# A minibinder against C11orf68

Target, human UPF0696 protein C11orf68: EDGFTAEHLAAEAMAADMDPWLVFDARTTPATELDAWLAKYPPSQVTRYGDPGSPNSEPVGWIAVYGQGYSPNSGDVQGLQAAWEALQTSGRPITPGTLRQLAITHHVLSGKWLMHLAPGFKLDHAWAGIARAVVEGQLQVAKVSPRAKEGGRQVICVYTDDFTDRLGVLEADSAIRAAGIKCLLTYKPDVYTYLGIYRANRWHLCPTLYESRFQLGGSARGSRVLDRANNVELT

Starting binder, 85 residues: SPEEIREEIEELLEKAEELLEEAEKLFKEGVDPRKARELLMEVFKLLWEALRLAEKLGNRELLERAYELIRRAWMLLLKLRMLLK

The predicted pose of the binder on its target:
């Protein structure tokens, strides 16, 4: 289900980074304006290329909300790329520890929780909850894909600033659940994305570090989180 | 037949490499980054199909060729992103 289809979608997502974004930036925009902005640009109605009748007349790559504490820092992506190229020709083994060390060395530490939802009320409602959590300071930054012409599932990405900070990643999961999200979440470090490493890769690396499943009942966290690399439940 | 599948994979890889070289040239010249992006998206489409068929056939040589072209295409896409972002 995530084979070569996931890789194709990842390439399209990278291409979308290059088009204009619709951004609510809490650093420069009062929180009281958020609800009107969400009503104007629901992700199920904002179209990738500006279809007639949509709220956008120009292409939109992403719809995003930046929190008050958001400080953009992509790290040394060029150095990361160069080191990755050198490593592949060096004969050294390529392991998850290798990727972790590359990410630390080049300060490419961001990662994101991902959720996939079909266009419609459920997607728009989930996005609104996430956007409010960002503006209120429980999350730092999030984005959602616009509606594709074929109408497939859309993705919400909720970023954390350091995938090696397990507590921070788990806190973001908790904040997502507190916003009412009950679907499956998967966590992927950006280092894997920048290097083009997806599920079907020749090093057998697992780009999904964690899975989060909603769990009703006695759990104070509201979810079960699995460490995919070690097959160990964290919660 | 296995031979027909092998030939199809080779045609996909050859076309993908052609388009990739064109996209690399456009990037190097700095002339039309949107066209380079358009070419890369077609490259990925061809390479994913080539990979699917090569896995079905179990042909390691063709898989390695596809993976190398995918690596080149992805690195160019990232360079375009850094240029345009």

The binder's second and third helices lie against a target helix running through Ala11, Met14 and Met18, and reach a neighboring patch around Gln81 and Tyr194. The target's Phe4, Asp19, Glu85 and Arg202 border the site. All structures and binding outcomes here are computed, not measured.

## The central contacts

The first candidate combines E55M, W74Y and R81M. Binder Glu55 grazes target Phe4, while binder Arg81 pairs with target Asp17. Binder Trp74 nestles among target Ala10, Ala11, Met14 and Tyr198, hydrogen-bonding to the backbone of Thr193 and Tyr194. Predicted affinity is severely compromised. No reliable bound arrangement emerges, so losing the large ring and the salt bridge is only a plausible explanation.

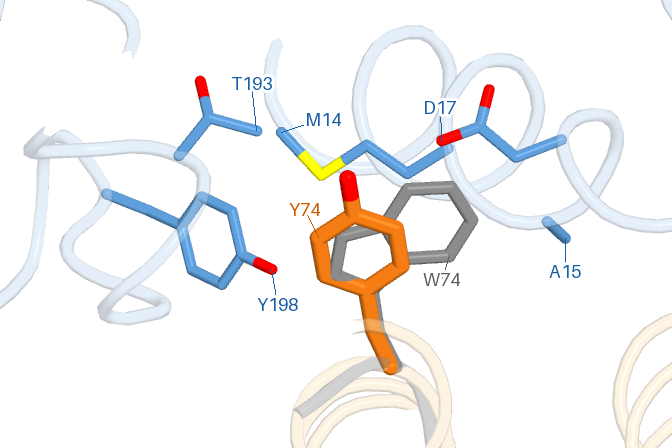
W74Y near target Met14, Thr193 and Tyr198, with the old binder overlaid on the new pose, the old side chain gray, the new one orange and target residues blue. Each close-up shows one of several predicted models, with close polar atoms joined by dashes; the description keeps to bonds found in a majority of the models.

W48H, W74V and M75K alter binder Trp74 along with Trp48, which rests on target Glu7 and His8, and Met75, which touches target Gln81 and Leu195. Against the starting design, modelled binding is far weaker. Again the binder finds no dependable placement, perhaps because so much nonpolar surface is removed.

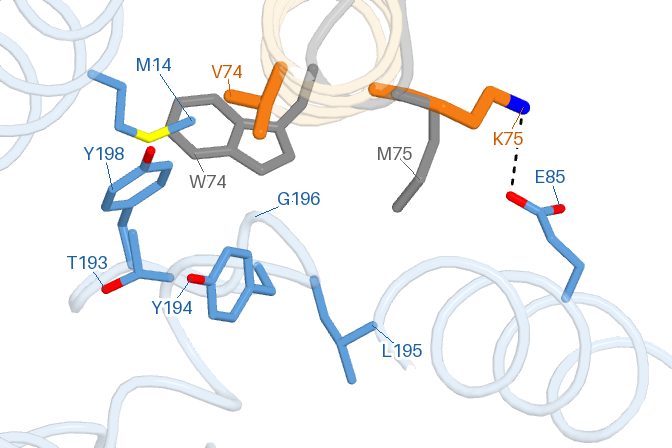
W74V and M75K near target Met14, Glu85, Tyr194 and Leu195.

## The edges of helix 3 and the outer surface

The next candidate carries E64S, Y67W, M75Q and M82E. Binder Glu64 and Tyr67 meet target Arg202, Met75 meets target Gln81 and Leu195, and Met82 meets target Val77 and Gln78. In the starting design, this set seems favorable to predicted binding, and it is kept. Binder Trp67 covers target Ala200 and Arg202, and Gln75 lies against target Gln81 and Glu85, with a backbone hydrogen bond to Gln81. These gains may outweigh the contacts fading at positions 64 and 82.

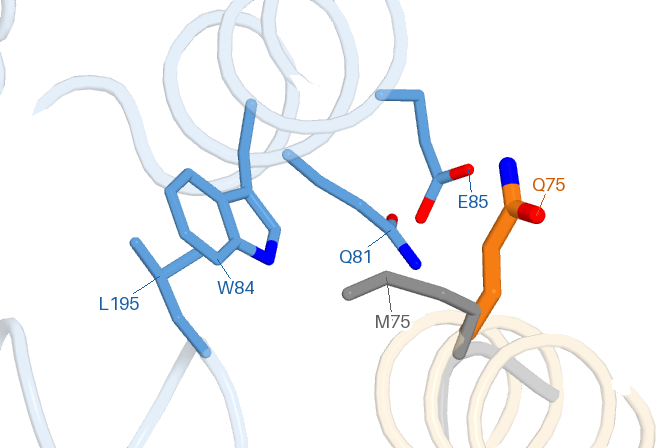
M75Q beside target Gln81, Trp84, Glu85 and Leu195.

S64E and R72E replace binder residues with no lasting target contact. Built into the best design so far, they are predicted to preserve binding, and are not kept. Neither glutamate engages the target, which probably explains the indifference.

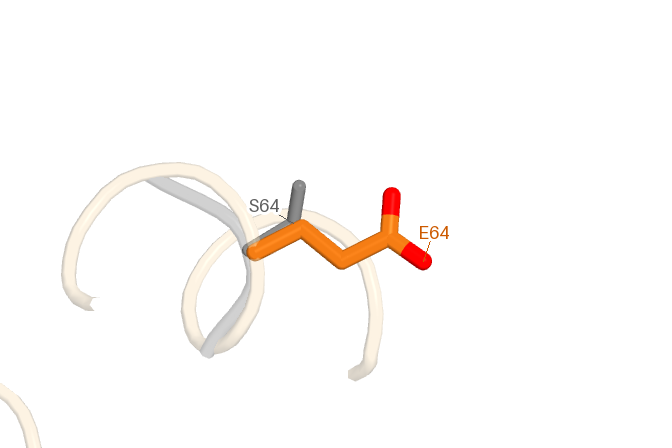
S64E, with no target residue near enough to draw.

S64E returns with E7K and E14K in helix 1, all at positions currently out of contact. Computed recognition of the target improves over the best design so far, and all three carry forward. Binder Glu64 now forms a salt bridge with target Arg202. That pairing or the binder's less negative charge may help.

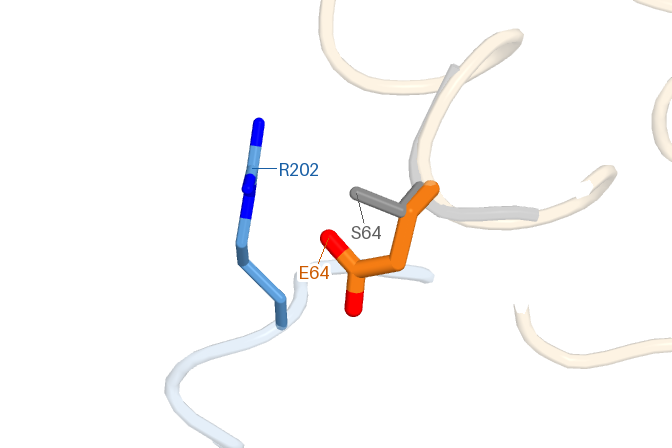
S64E beside target Arg202.

K7E and K14E undo the helix 1 changes, while K79M replaces a lysine that brushes target Gln81. This variant should bind about as well as the best design so far, and is set aside. Binder Met79 also only brushes Gln81, so it probably buries little extra surface.

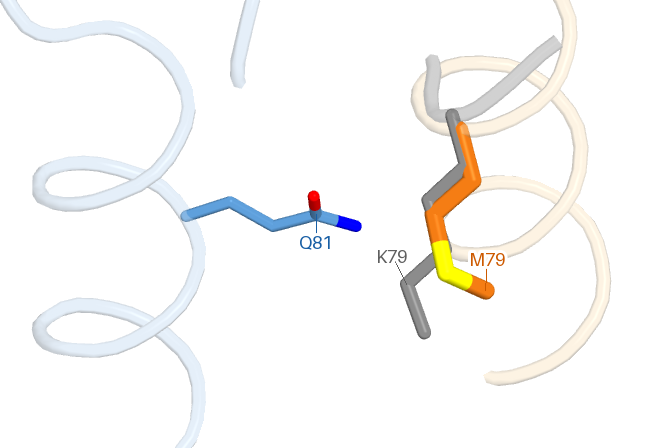
K79M beside target Gln81.

K7E and K14E next accompany E38M, at another position without a stable contact. Predicted affinity is essentially unaltered, and the changes are dropped. None of the new residues engages the target, though binder Gln75 loses its packing against target Gln81. The helix 1 lysines appear dispensable.

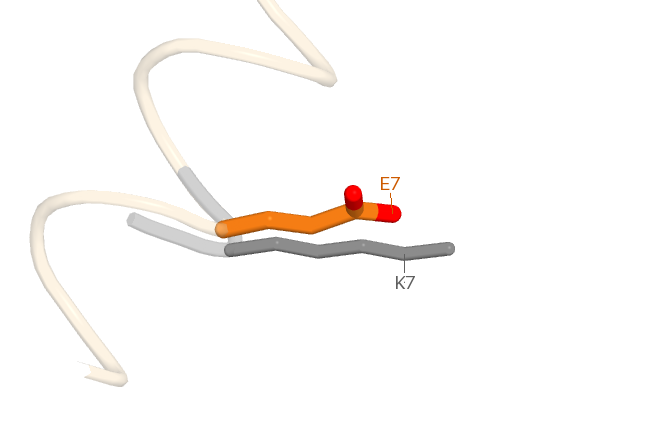
K7E, with no target residue within drawing range.

## Around target Phe4, Gln81 and Glu85

The same K7E and K14E reversions join L51F, which replaces a leucine resting on target Phe4. Against the best design so far, modelled binding is much weaker. Binder Phe51 makes no steady contact, and binder Trp48 also loses Phe4. Since the reversions are tolerated in other candidates, a poor fit of the larger ring is the likely cause.

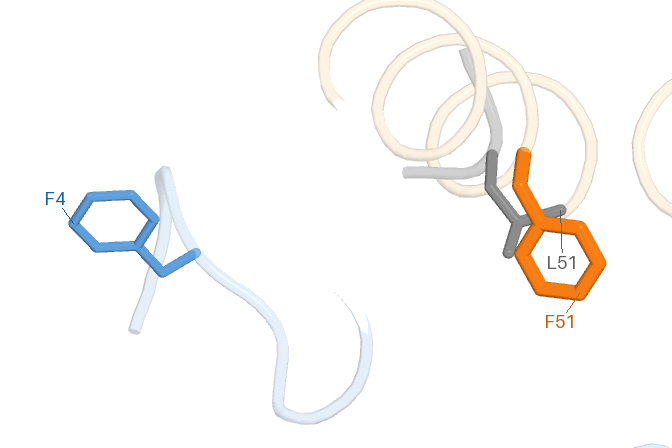
L51F beside target Phe4.

K14E, away from the interface, comes with L78M, where the leucine touches target Val77, Gln81 and Tyr194. The pair seems inconsequential for predicted binding and is not adopted. Binder Met78 trades target Val77 for Met14, plausibly an even exchange of nonpolar contacts, while peripheral salt bridges rearrange.

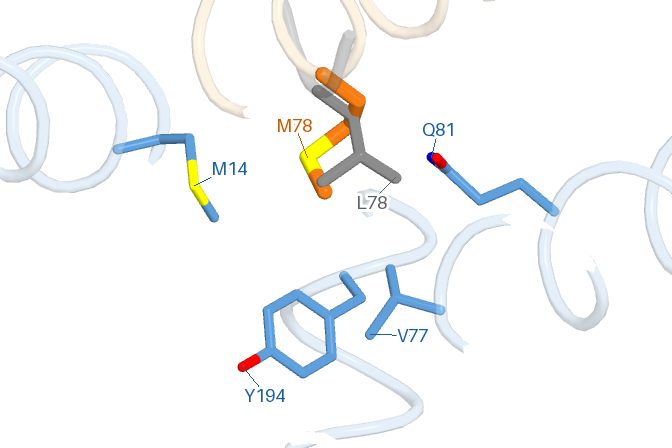
L78M among target Met14, Val77, Gln81 and Tyr194.

R71K alone replaces an arginine paired with target Glu85. In the best design so far, it is predicted to loosen binding. Binder Lys71 keeps the salt bridge, but links from binder Glu64 to target Arg202 and from binder Arg34 to the target Met18 backbone give way as others form. The contacts offer no clear explanation.

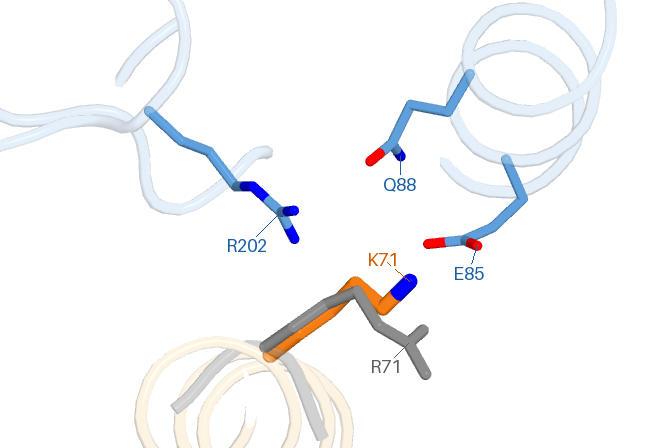
R71K near target Glu85, Gln88 and Arg202.

## Behind the binding face

L19K and I70V change binder residues in helices 1 and 3 that have no steady target partner. Predicted recognition is greatly improved over the best design so far, and both are kept. Neither new residue contacts the target, but binder Trp48 gains a hydrogen bond to target His8, while binder Glu64 releases target Arg202. The helices may settle differently, although the contacts do not account for so large a gain.

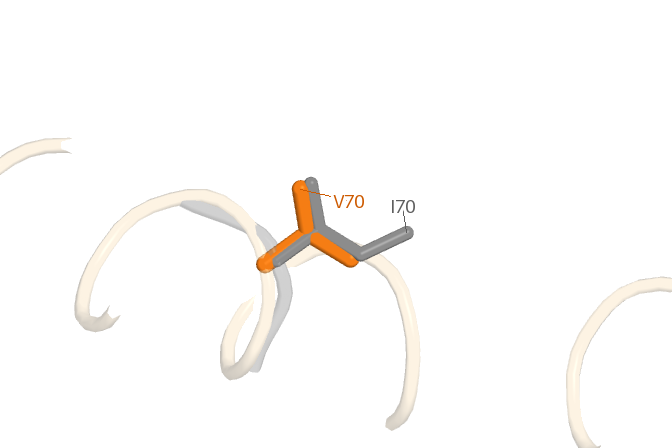
I70V, with no target residue close enough to show.

## Across helices 2 and 3

R34Y, W48T and R81H replace the arginines paired with target Asp19 and Asp17, and the tryptophan covering target Phe4, Glu7 and His8. This variant should bind far less tightly than the best design so far. Binder Tyr34 only skims target Met18 and Asp19, Thr48 hydrogen-bonds to the target backbone, and His81 hydrogen-bonds to target Asp17. These contacts probably cannot replace the salt bridges and broad aromatic surface.

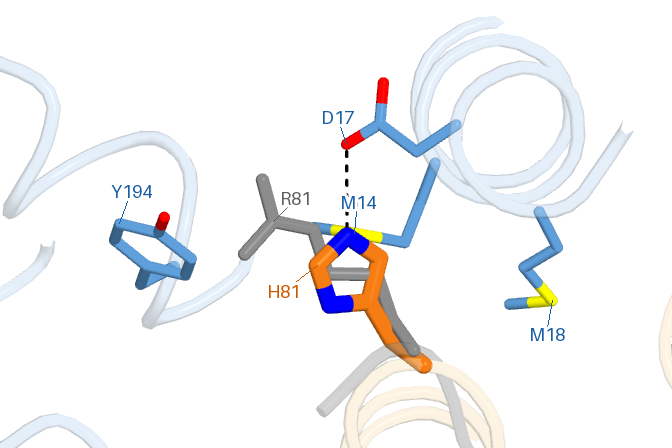
R81H among target Met14, Asp17, Met18 and Tyr194.

R71Q removes the charge that pairs with target Glu85. Computed affinity is about unaltered, and the arginine stays. Binder Gln71 hydrogen-bonds to target Trp84 and the Gly196 backbone, and touches Trp203. These contacts may offset the lost bridge. Taken with the lysine result, this suggests that charge alone does not decide what suits the position.

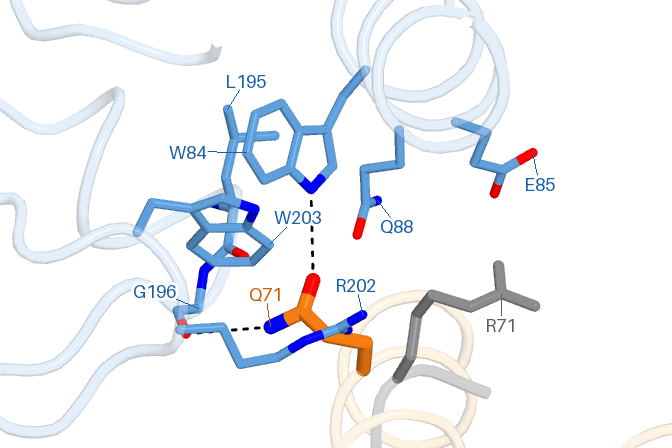
R71Q near target Trp84, Glu85, Gly196 and Trp203.

Q75M, L78V and L84Y come together. Binder Gln75 touches target Gln81 and Glu85, Leu78 touches target Val77, Gln81 and Tyr194, and Leu84 touches target Met18. Against the best design so far, predicted binding is stronger, and the set carries forward. Binder Met75 reaches target Leu195 and Val78 reaches target Met14, while Tyr84 merely grazes target Met18. Binder Arg81 also gains a hydrogen bond to target Tyr194. Better central packing is a plausible reason, though no single change can take the credit.

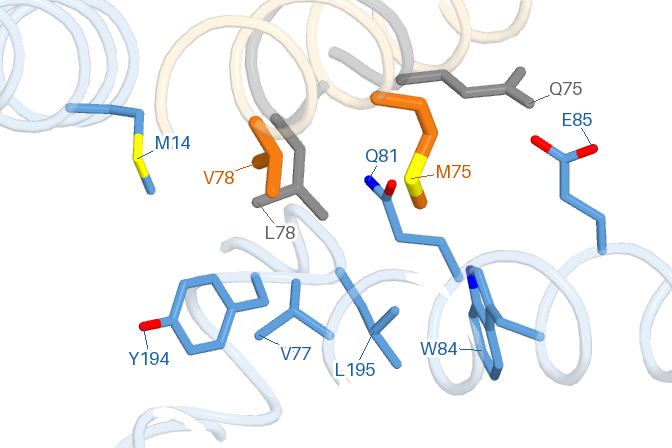
L78V and Q75M among target Met14, Gln81, Tyr194 and Leu195.

W48Y and Y84D replace the tryptophan on target Phe4, Glu7 and His8 and the tyrosine grazing target Met18. In the best design so far, they seem unfavorable to modelled binding. Binder Tyr48 lies against target His8 and Glu12, and Asp84 has no stable partner. The binder shifts, and its Arg34 loses target Asp19. The smaller ring may hold helix 2 less well, although the aspartate could also contribute.

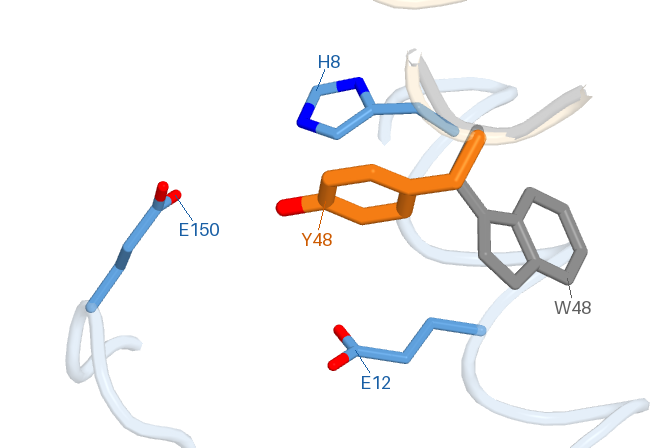
W48Y near target His8, Glu12 and Glu150, with the old binder overlaid on the new pose.

## The whole interface

The best design overall is the candidate that adds Q75M, L78V and L84Y: SPEEIRKEIEELLKKAEEKLEEAEKLFKEGVDPRKARELLMEVFKLLWEALRLAEKLGNRELLERAWELVRRAWMLLVKLRELYK

It differs from the start by E7K, E14K, L19K, Y67W, I70V, L78V, M82E and L84Y. Its interface is confidently modelled, and its predicted binding is far better.

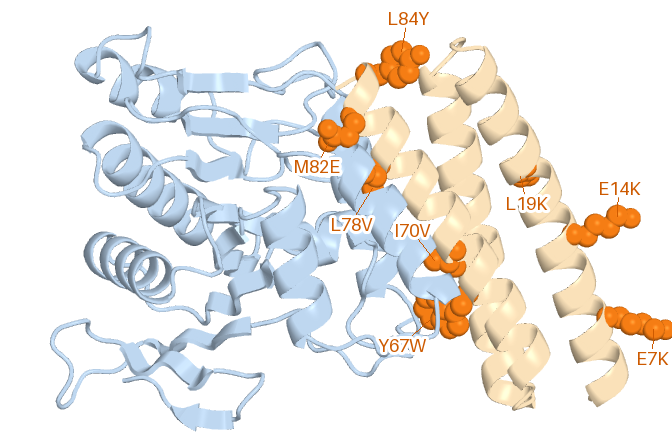
The final complex, with the target pale blue, the binder pale orange and side chains that differ from the start as orange spheres.

The predictions favor a nonpolar center with polar anchors around it. Binder Trp74 sits between the target's Ala10 to Met14 and Thr193 to Tyr198 segments, while binder Trp48 and Leu51 cover the target's Phe4 and His8 region. Beside Trp74, the best design has methionine at position 75 and valine at 78, where leucine and methionine also fit. Binder arginines at 34, 37 and 81 meet target Asp19 and Asp17, and position 71 accepts arginine or glutamine. Lys19 and Val70 are worth keeping together, though neither touches the target.

The predictions disfavor lysine at 71 and probably phenylalanine at 51. Every candidate that replaces binder Trp48, Trp74 or Arg81 also fares worse, although each of those replacements comes with other changes.